# Tuning a minibinder against an Achromobacter transferase

Let's begin with the surface our binder covers: exposed β-strand edges and hydrophobic side chains, bordered by loops and charged residues. It belongs to a 4'-phosphopantetheinyl transferase domain-containing protein from Achromobacter.

Here is the target: MVLGARPAQAPARTRLGKPYLPGTAGFGLSDSGGVQAALYANRKYVGIDIERLDRPDLAARRHRLGAWVARRDHVPVEFLAGWVAREACAKCVGLGLLHALPRMAIAWTRQVAEGGGAVDIGLDFAGRGFVARCARLDGLMLGLCYREDYGPPRIVLLRG

And here is our starting 64-residue minibinder: LSPAPEGVGPGEFVVFEARFPDGRRPTPEQTAARLAAADRAVADFVEHRRGDFETIDLDRLERR

A model of the two together, with the target as the first chain:
């Protein structure tokens, strides 16, 4: 029988930019420093953020906003990881960062594994728990945010 | 044009990473092209579980 297989084709998208691809209830998009990362998930409440590790304005941003964005936090976190976690969480809940920040607090941090390079950052947003798994990857701080009750994801990376 | 029935699995995050030429902020056209490429790559992955992919173990990423 002749195979009916075809080259993969881009799925259509909703007006919210989500693809009509099976198992993609959640979607996120982020870019930094000429790198784009797209997240596809079988969970609705997910978010992604990437930021260059060598961004030139990092120190200035930390100086100007650091105390304010962390004012409700229960524990300290390295600034870039915390920023990426907050951005990913804002995307996860579908709000612009400036609207989400006043309702956000880092509640806890946890090393993913002893000696490993990833940290889980627990965020409270408006009384709901979220986790941002943050790690350095490919010269970026990568953050993947999801509802705490989803549990940690298995991550598949495709490089274009 | 339905992909294979597997789809993105429960508990699975599929991340497509691409670099733009010259490292500059992409134009809207470049962004759209990269997103279409991401959609195609993910569609191919979920249909065939093939392509240039890896499962990342974040526990093994460098801490520094």
């Amino acid at each position: 029988m002749v195979l009916g297989a075809r080259p993969a084709q881009a799925p259509a998208r909703t007006r919210l930019g989500k693809p009509y691809l099976p198992g993609t209830a959640g979607f996120g998009l982020s870019d930094s420093g000429g790198v784009q990362a797209a997240l596809y998930a079988n969970r609705k409440y997910v978010g992604i953020d990437i930021e260059r590790l060598d961004r030139p304005d990092l120190a200035a941003r930390r100086h100007r906003l650091g105390a304010w964005v962390a004012r409700r936090d229960h524990v300290p976190v390295e600034f870039l990881a915390g920023w990426v976690a907050r951005e990913a969480c804002a995307k996860c809940v579908g709000l612009g960062l400036l609207h989400a920040l006043p309702r956000m607090a880092i509640a806890w941090t946890r090393q993913v594994a002893e000696g490993g390079g990833a940290v889980d950052i627990g965020l409270d947003f408006a009384g709901r728990g979220f986790v941002a798994r943050c790690a350095r990857l490919d010269g970026l701080m990568l953050g993947l945010c999801y509802r705490e009750d989803y549990g940690p994801p298995r991550i598949v990376l495709l490089r274009g | 044009l339905s992909p294979a029935p597997e789809g993105v699995g429960p508990g699975e995050f599929v991340v497509f990473e691409a670099r733009f030429p010259d490292g500059r902020r992409p134009t809207p056209e470049q962004t759209a092209a990269r997103l279409a490429a991401a959609d195609r790559a993910v569609a191919d992955f979920v249909e065939h579980r093939r392509g240039d992919f890896e499962t990342i173990d974040l526990d093994r990423l460098e801490r520094r």

The binder's first strand pairs with two target strands, while its helix and second strand cover ground on either side. Each variant makes swaps in the incumbent, the best design so far. All the structures and binding effects come from computation, with nothing measured.

## D39L

On the binder's helix, D39 forms a salt bridge with target R13, hydrogen-bonds to Y40 and touches P11. Predicted affinity after D39L stands below the incumbent's. Leucine finds target L21, but that hydrophobic contact probably cannot repay the lost polar bonds.

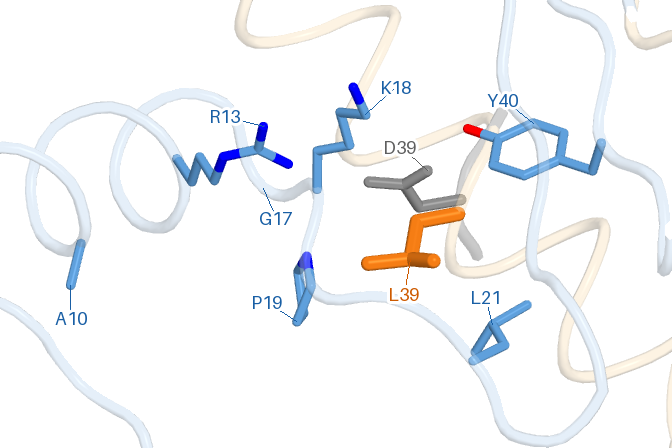
D39L near target R13, L21 and Y40, with the old side chain gray, the new one orange and target residues blue. The close-ups each come from a single predicted structure, whose polar contacts are dashed; only those that persist from model to model count as bonds in the text.

## L35Q

A turn away, binder L35 rests against target R13 and F27. L35Q leaves us with a weaker predicted binder. Glutamine trades those contacts for a hydrogen bond to target Y40, suggesting that this spot prefers nonpolar packing.

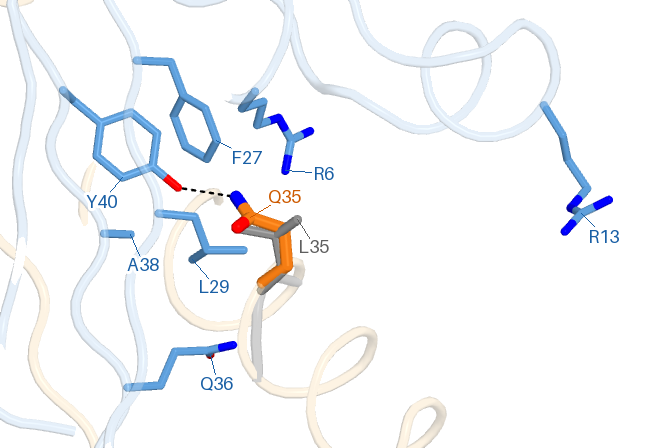
L35Q near target R13, F27 and Y40.

## F13Y

In the binder's first strand, F13 nestles among target L39, A41, V46, L144, Y146 and P153. With F13Y, computed affinity is diminished. Tyrosine keeps those neighbors and adds I155, so contacts alone don't explain it; perhaps burying a hydroxyl is costly.

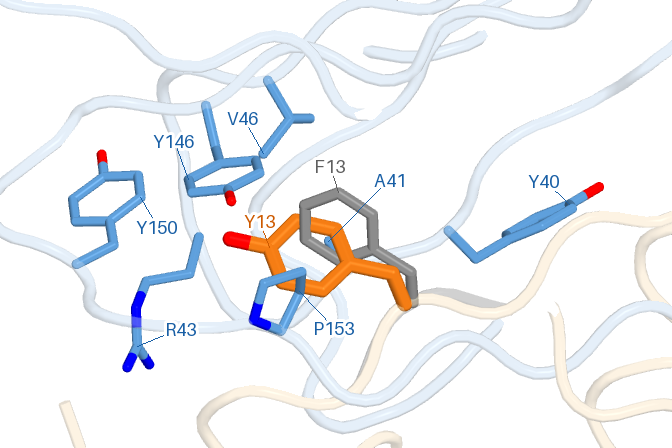
F13Y among target A41, V46, Y146 and P153.

## G9L/R40M

Binder loop residue G9 grazes target N42, and helix residue R40 leans on target Q9. After G9L/R40M, the binder is predicted to hold on about as tightly as the incumbent. Leucine stays peripheral and methionine finds no lasting partner, so neither position seems to contribute much. We keep neither swap.

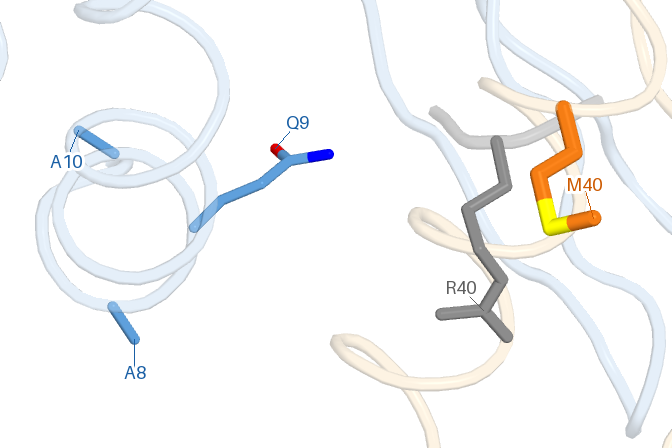
R40M beside target A8, Q9 and A10.

## R34Q

R34, on the binder's helix, only brushes target Q36. Given R34Q, predicted binding rises, and this variant becomes the incumbent. Glutamine itself hardly engages Q36, but binder R25 gains a salt bridge to target D31, and binder G23 a backbone hydrogen bond to target G34. The benefit may be indirect, with less positive charge letting that loop settle.

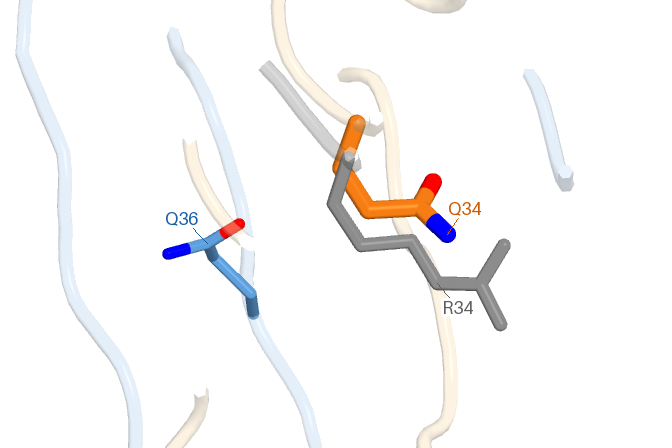
R34Q beside target Q36.

## A18V/L35E

Binder strand residue A18 pairs its backbone with target Q36, while L35 now touches target F27 and L29. Modelled affinity after A18V/L35E falls short of the incumbent's. Valine adds packing against Q36, but glutamate abandons the hydrophobic patch. That echoes L35Q, although we cannot separate the two swaps.

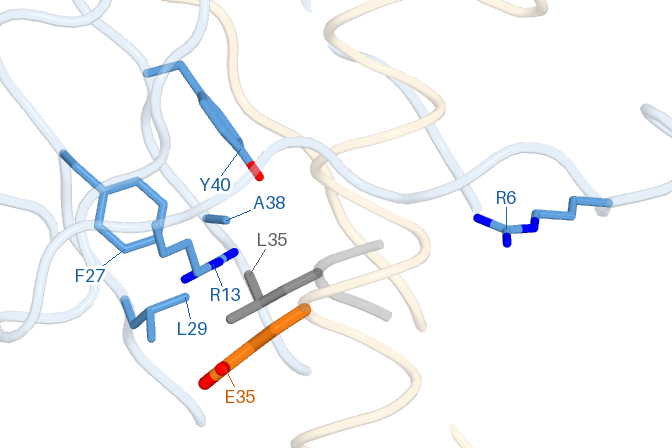
L35E near target F27, L29 and Y40.

## V15I/E54V

The binder's first-strand V15 contacts target L144 and L157; its second-strand E54 forms a salt bridge with target R159. V15I/E54V leaves an equally good binder, by prediction. Isoleucine also reaches target I48, while valine gives up the bridge. A gain may cancel a loss, or both may matter little. The incumbent stays.

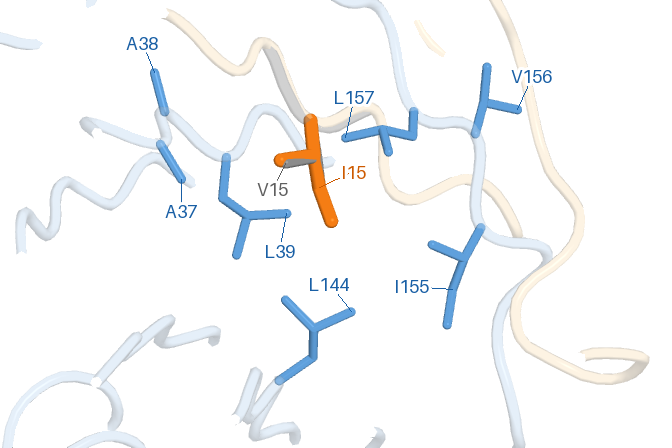
V15I among target L39, L144 and L157.

## E17Y/F53Y

Binder strand residue E17 touches target V35 and bridges to R159, but sits near the similarly negative D138. Binder loop residue F53 lies against target L158. With E17Y/F53Y, computed affinity improves, and we carry both swaps forward.

Y17 spreads across target V35, A37, L137, L157, L158 and R159, hydrogen-bonding to D138 and R159, while Y53 keeps the old contact. A ring with a polar tip plausibly suits this hydrophobic site and its charged rim, though either swap could contribute.

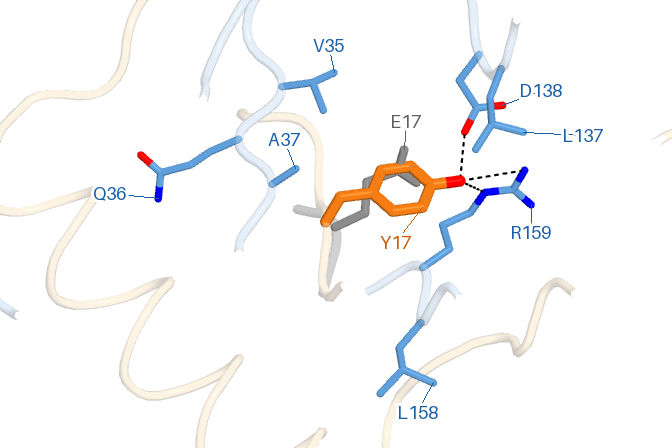
E17Y among target V35, L137, D138 and R159.

## G11E/R63T

In the binder's loops, G11 makes a backbone hydrogen bond with target R154, and R63 skims target Q111 and G115 through G117. Given G11E/R63T, predicted binding drops. Glutamate keeps the backbone bond without gaining a salt bridge, and threonine settles against G117. Losing glycine's flexibility might matter, but the cause is unresolved.

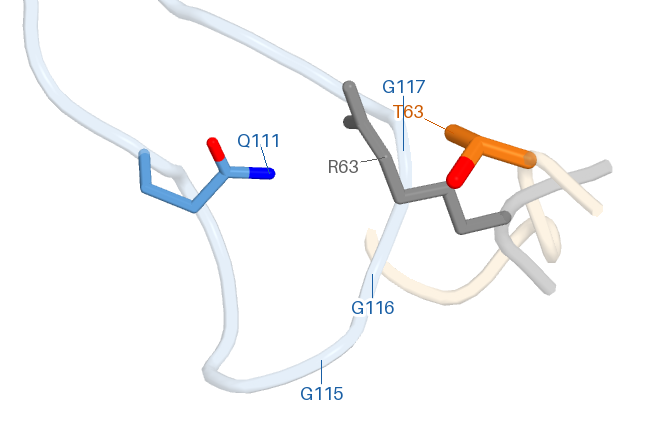
R63T near target Q111, G115, G116 and G117.

## P5A

Near the binder's N-terminus, P5 lightly touches target P22. Expected affinity after P5A stands below the incumbent's. Alanine just grazes target Y40, and farther away, binder Y17 and Y53 lose contact with target L157 and L158, respectively. Proline's rigidity may help position the binder.

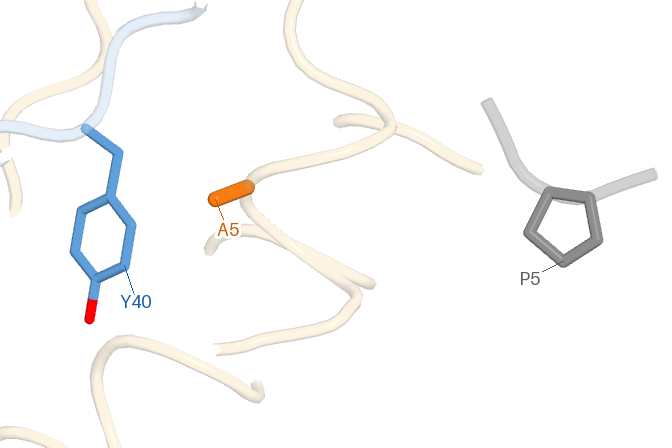
P5A near target Y40, with the old binder overlaid on the new pose.

## V14I

Binder strand residue V14 pairs its backbone with target Y40 and presses against L158. V14I makes for a weaker binder in the prediction. Isoleucine preserves both interactions, so its contacts offer no explanation; the extra bulk may simply fit less comfortably.

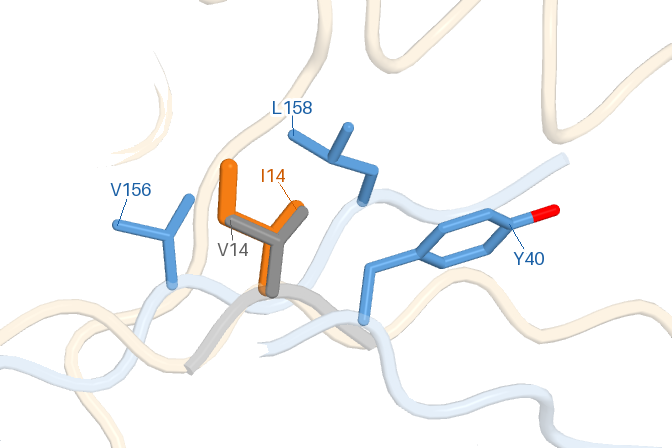
V14I among target Y40, V156 and L158.

## Y17L

Binder Y17 spans the site from target V35 to D138 and R159. With Y17L, modelled affinity is reduced. Leucine retains the backbone pairing and touches target V35, A37 and L157, but loses the remaining packing and the hydrogen bonds to D138 and R159. Tyrosine's reach and hydroxyl apparently offer more than hydrophobicity alone.

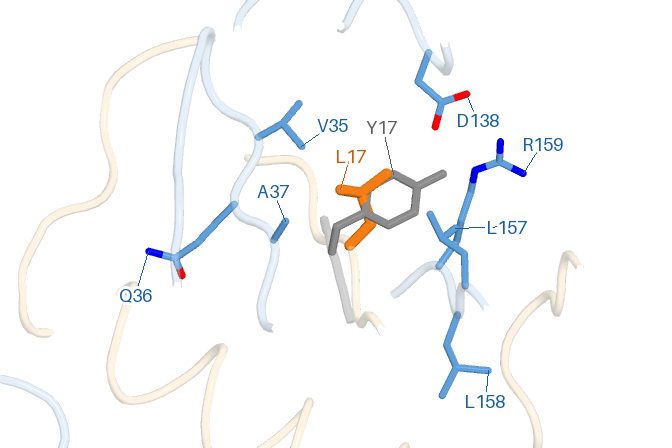
Y17L among target V35, A37, D138 and R159.

## D39E/E54R

Binder D39 hydrogen-bonds to target Y40, and E54 now holds target R159 through both backbone and side chain. After D39E/E54R, we expect a looser grip than the incumbent's. E39 merely rests against Y40, and R54 lets go of R159. Either the longer acid or the reversed charge could be responsible.

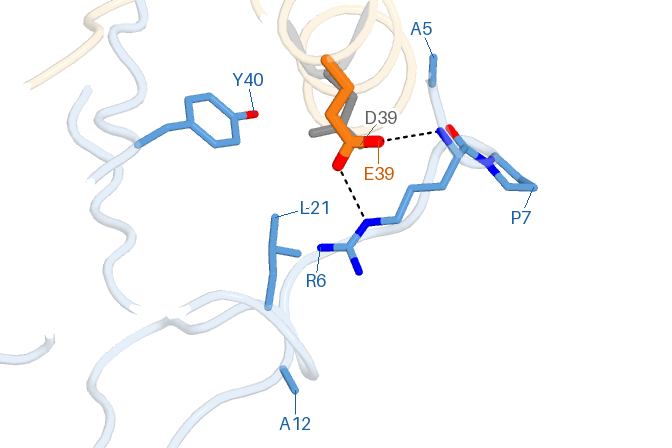
D39E near target R6, L21 and Y40.

## E54R/E62R

Binder E54 pairs with target R159, while loop residue E62 scarcely meets target G117. Given E54R/E62R, computed binding drops. The binder shifts, R62 has no stable partner, and R54 sits close to the positive R159. Repulsion is a reasonable suspect, though E54R has not been tested alone.

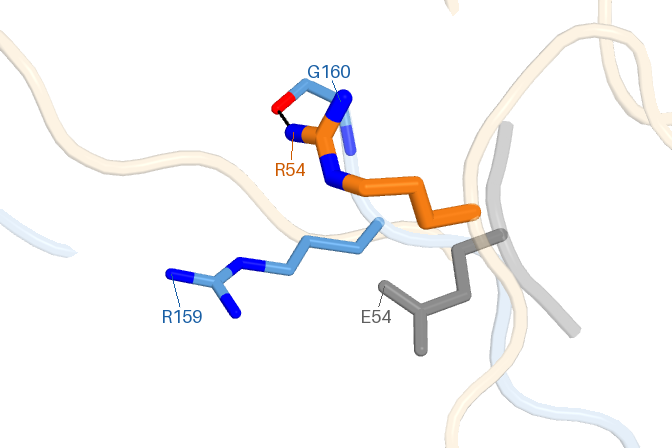
E54R beside target R159 and G160.

## R25A/Y53W

In the binder's loops, R25 forms a salt bridge with target D31, and Y53 covers target L158. Predicted affinity after R25A/Y53W is lower than the incumbent's. Alanine cannot make the bridge, and the bulkier tryptophan only skims target L158 and R159. Either loss could account for the result.

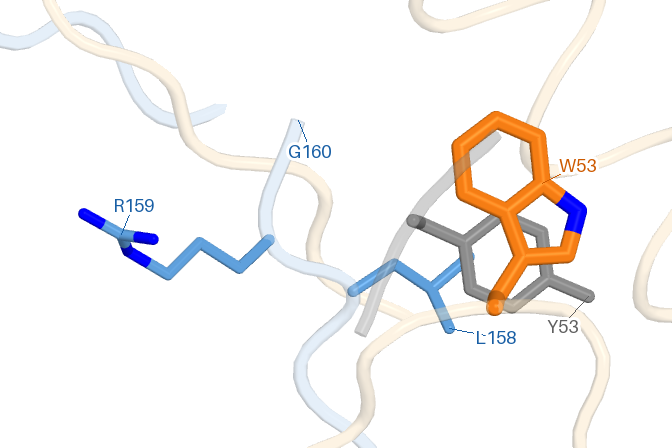
Y53W beside target L158, R159 and G160.

## F20Y/E54Q

Just past the binder's first strand, F20 bonds to the backbone of target G34 and leans on Q36; binder E54 engages target R159. F20Y/E54Q leaves a far weaker predicted binder. Tyrosine shifts its packing to G34, glutamine loses the salt bridge, and binder Y17 loses its hydrogen bond to R159. Disruption around R159 may contribute, but the earlier tie with V15I/E54V cautions against blaming the bridge alone.

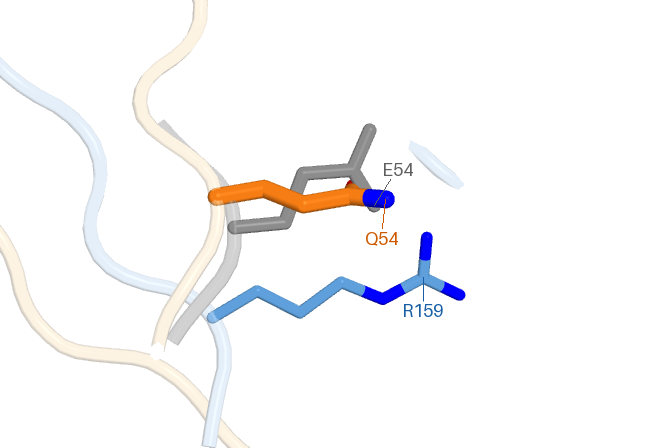
E54Q beside target R159.

## E17Y/R34Q/F53Y

Our best design overall carries E17Y/R34Q/F53Y. It is predicted to bind far better than the start, with a confidently modelled interface.

Here is its sequence: LSPAPEGVGPGEFVVFYARFPDGRRPTPEQTAAQLAAADRAVADFVEHRRGDYETIDLDRLERR

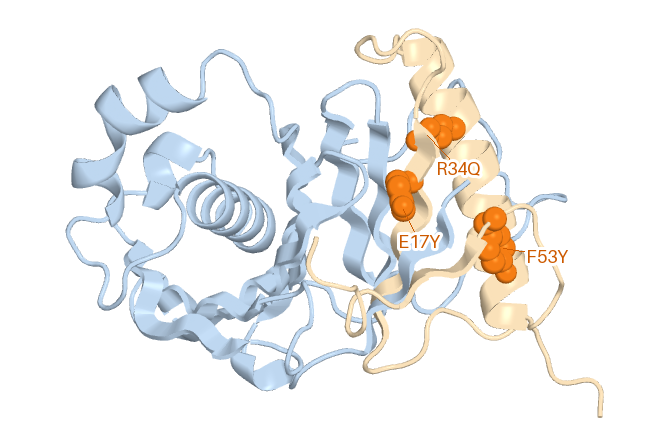
The final complex, with the target pale blue, the binder pale orange and the E17Y/R34Q/F53Y side chains as orange spheres.

So what does this target want? The predictions favor a binder strand, positions 13 through 19, that pairs with the target's backbone on both sides. Along it, they prefer phenylalanine at 13, compact valine at 14, a branched hydrophobic residue at 15, and tyrosine at 17 reaching toward target D138 and R159.

On the binder's helix, they favor neutral glutamine at 34, leucine at 35 against target F27, and short, hydrogen-bonding aspartate at 39 beside target Y40. With less certainty, because the swaps come in pairs, they support binder R25 opposite target D31, binder Y53 on target L158, and binder E54 opposite target R159.

They discourage polar side chains at binder position 35, a hydroxyl at 13, extra bulk at 14 and alanine in place of P5. More tentatively, they also argue against tryptophan at 53, positive charge at 54, and combining F20Y with E54Q.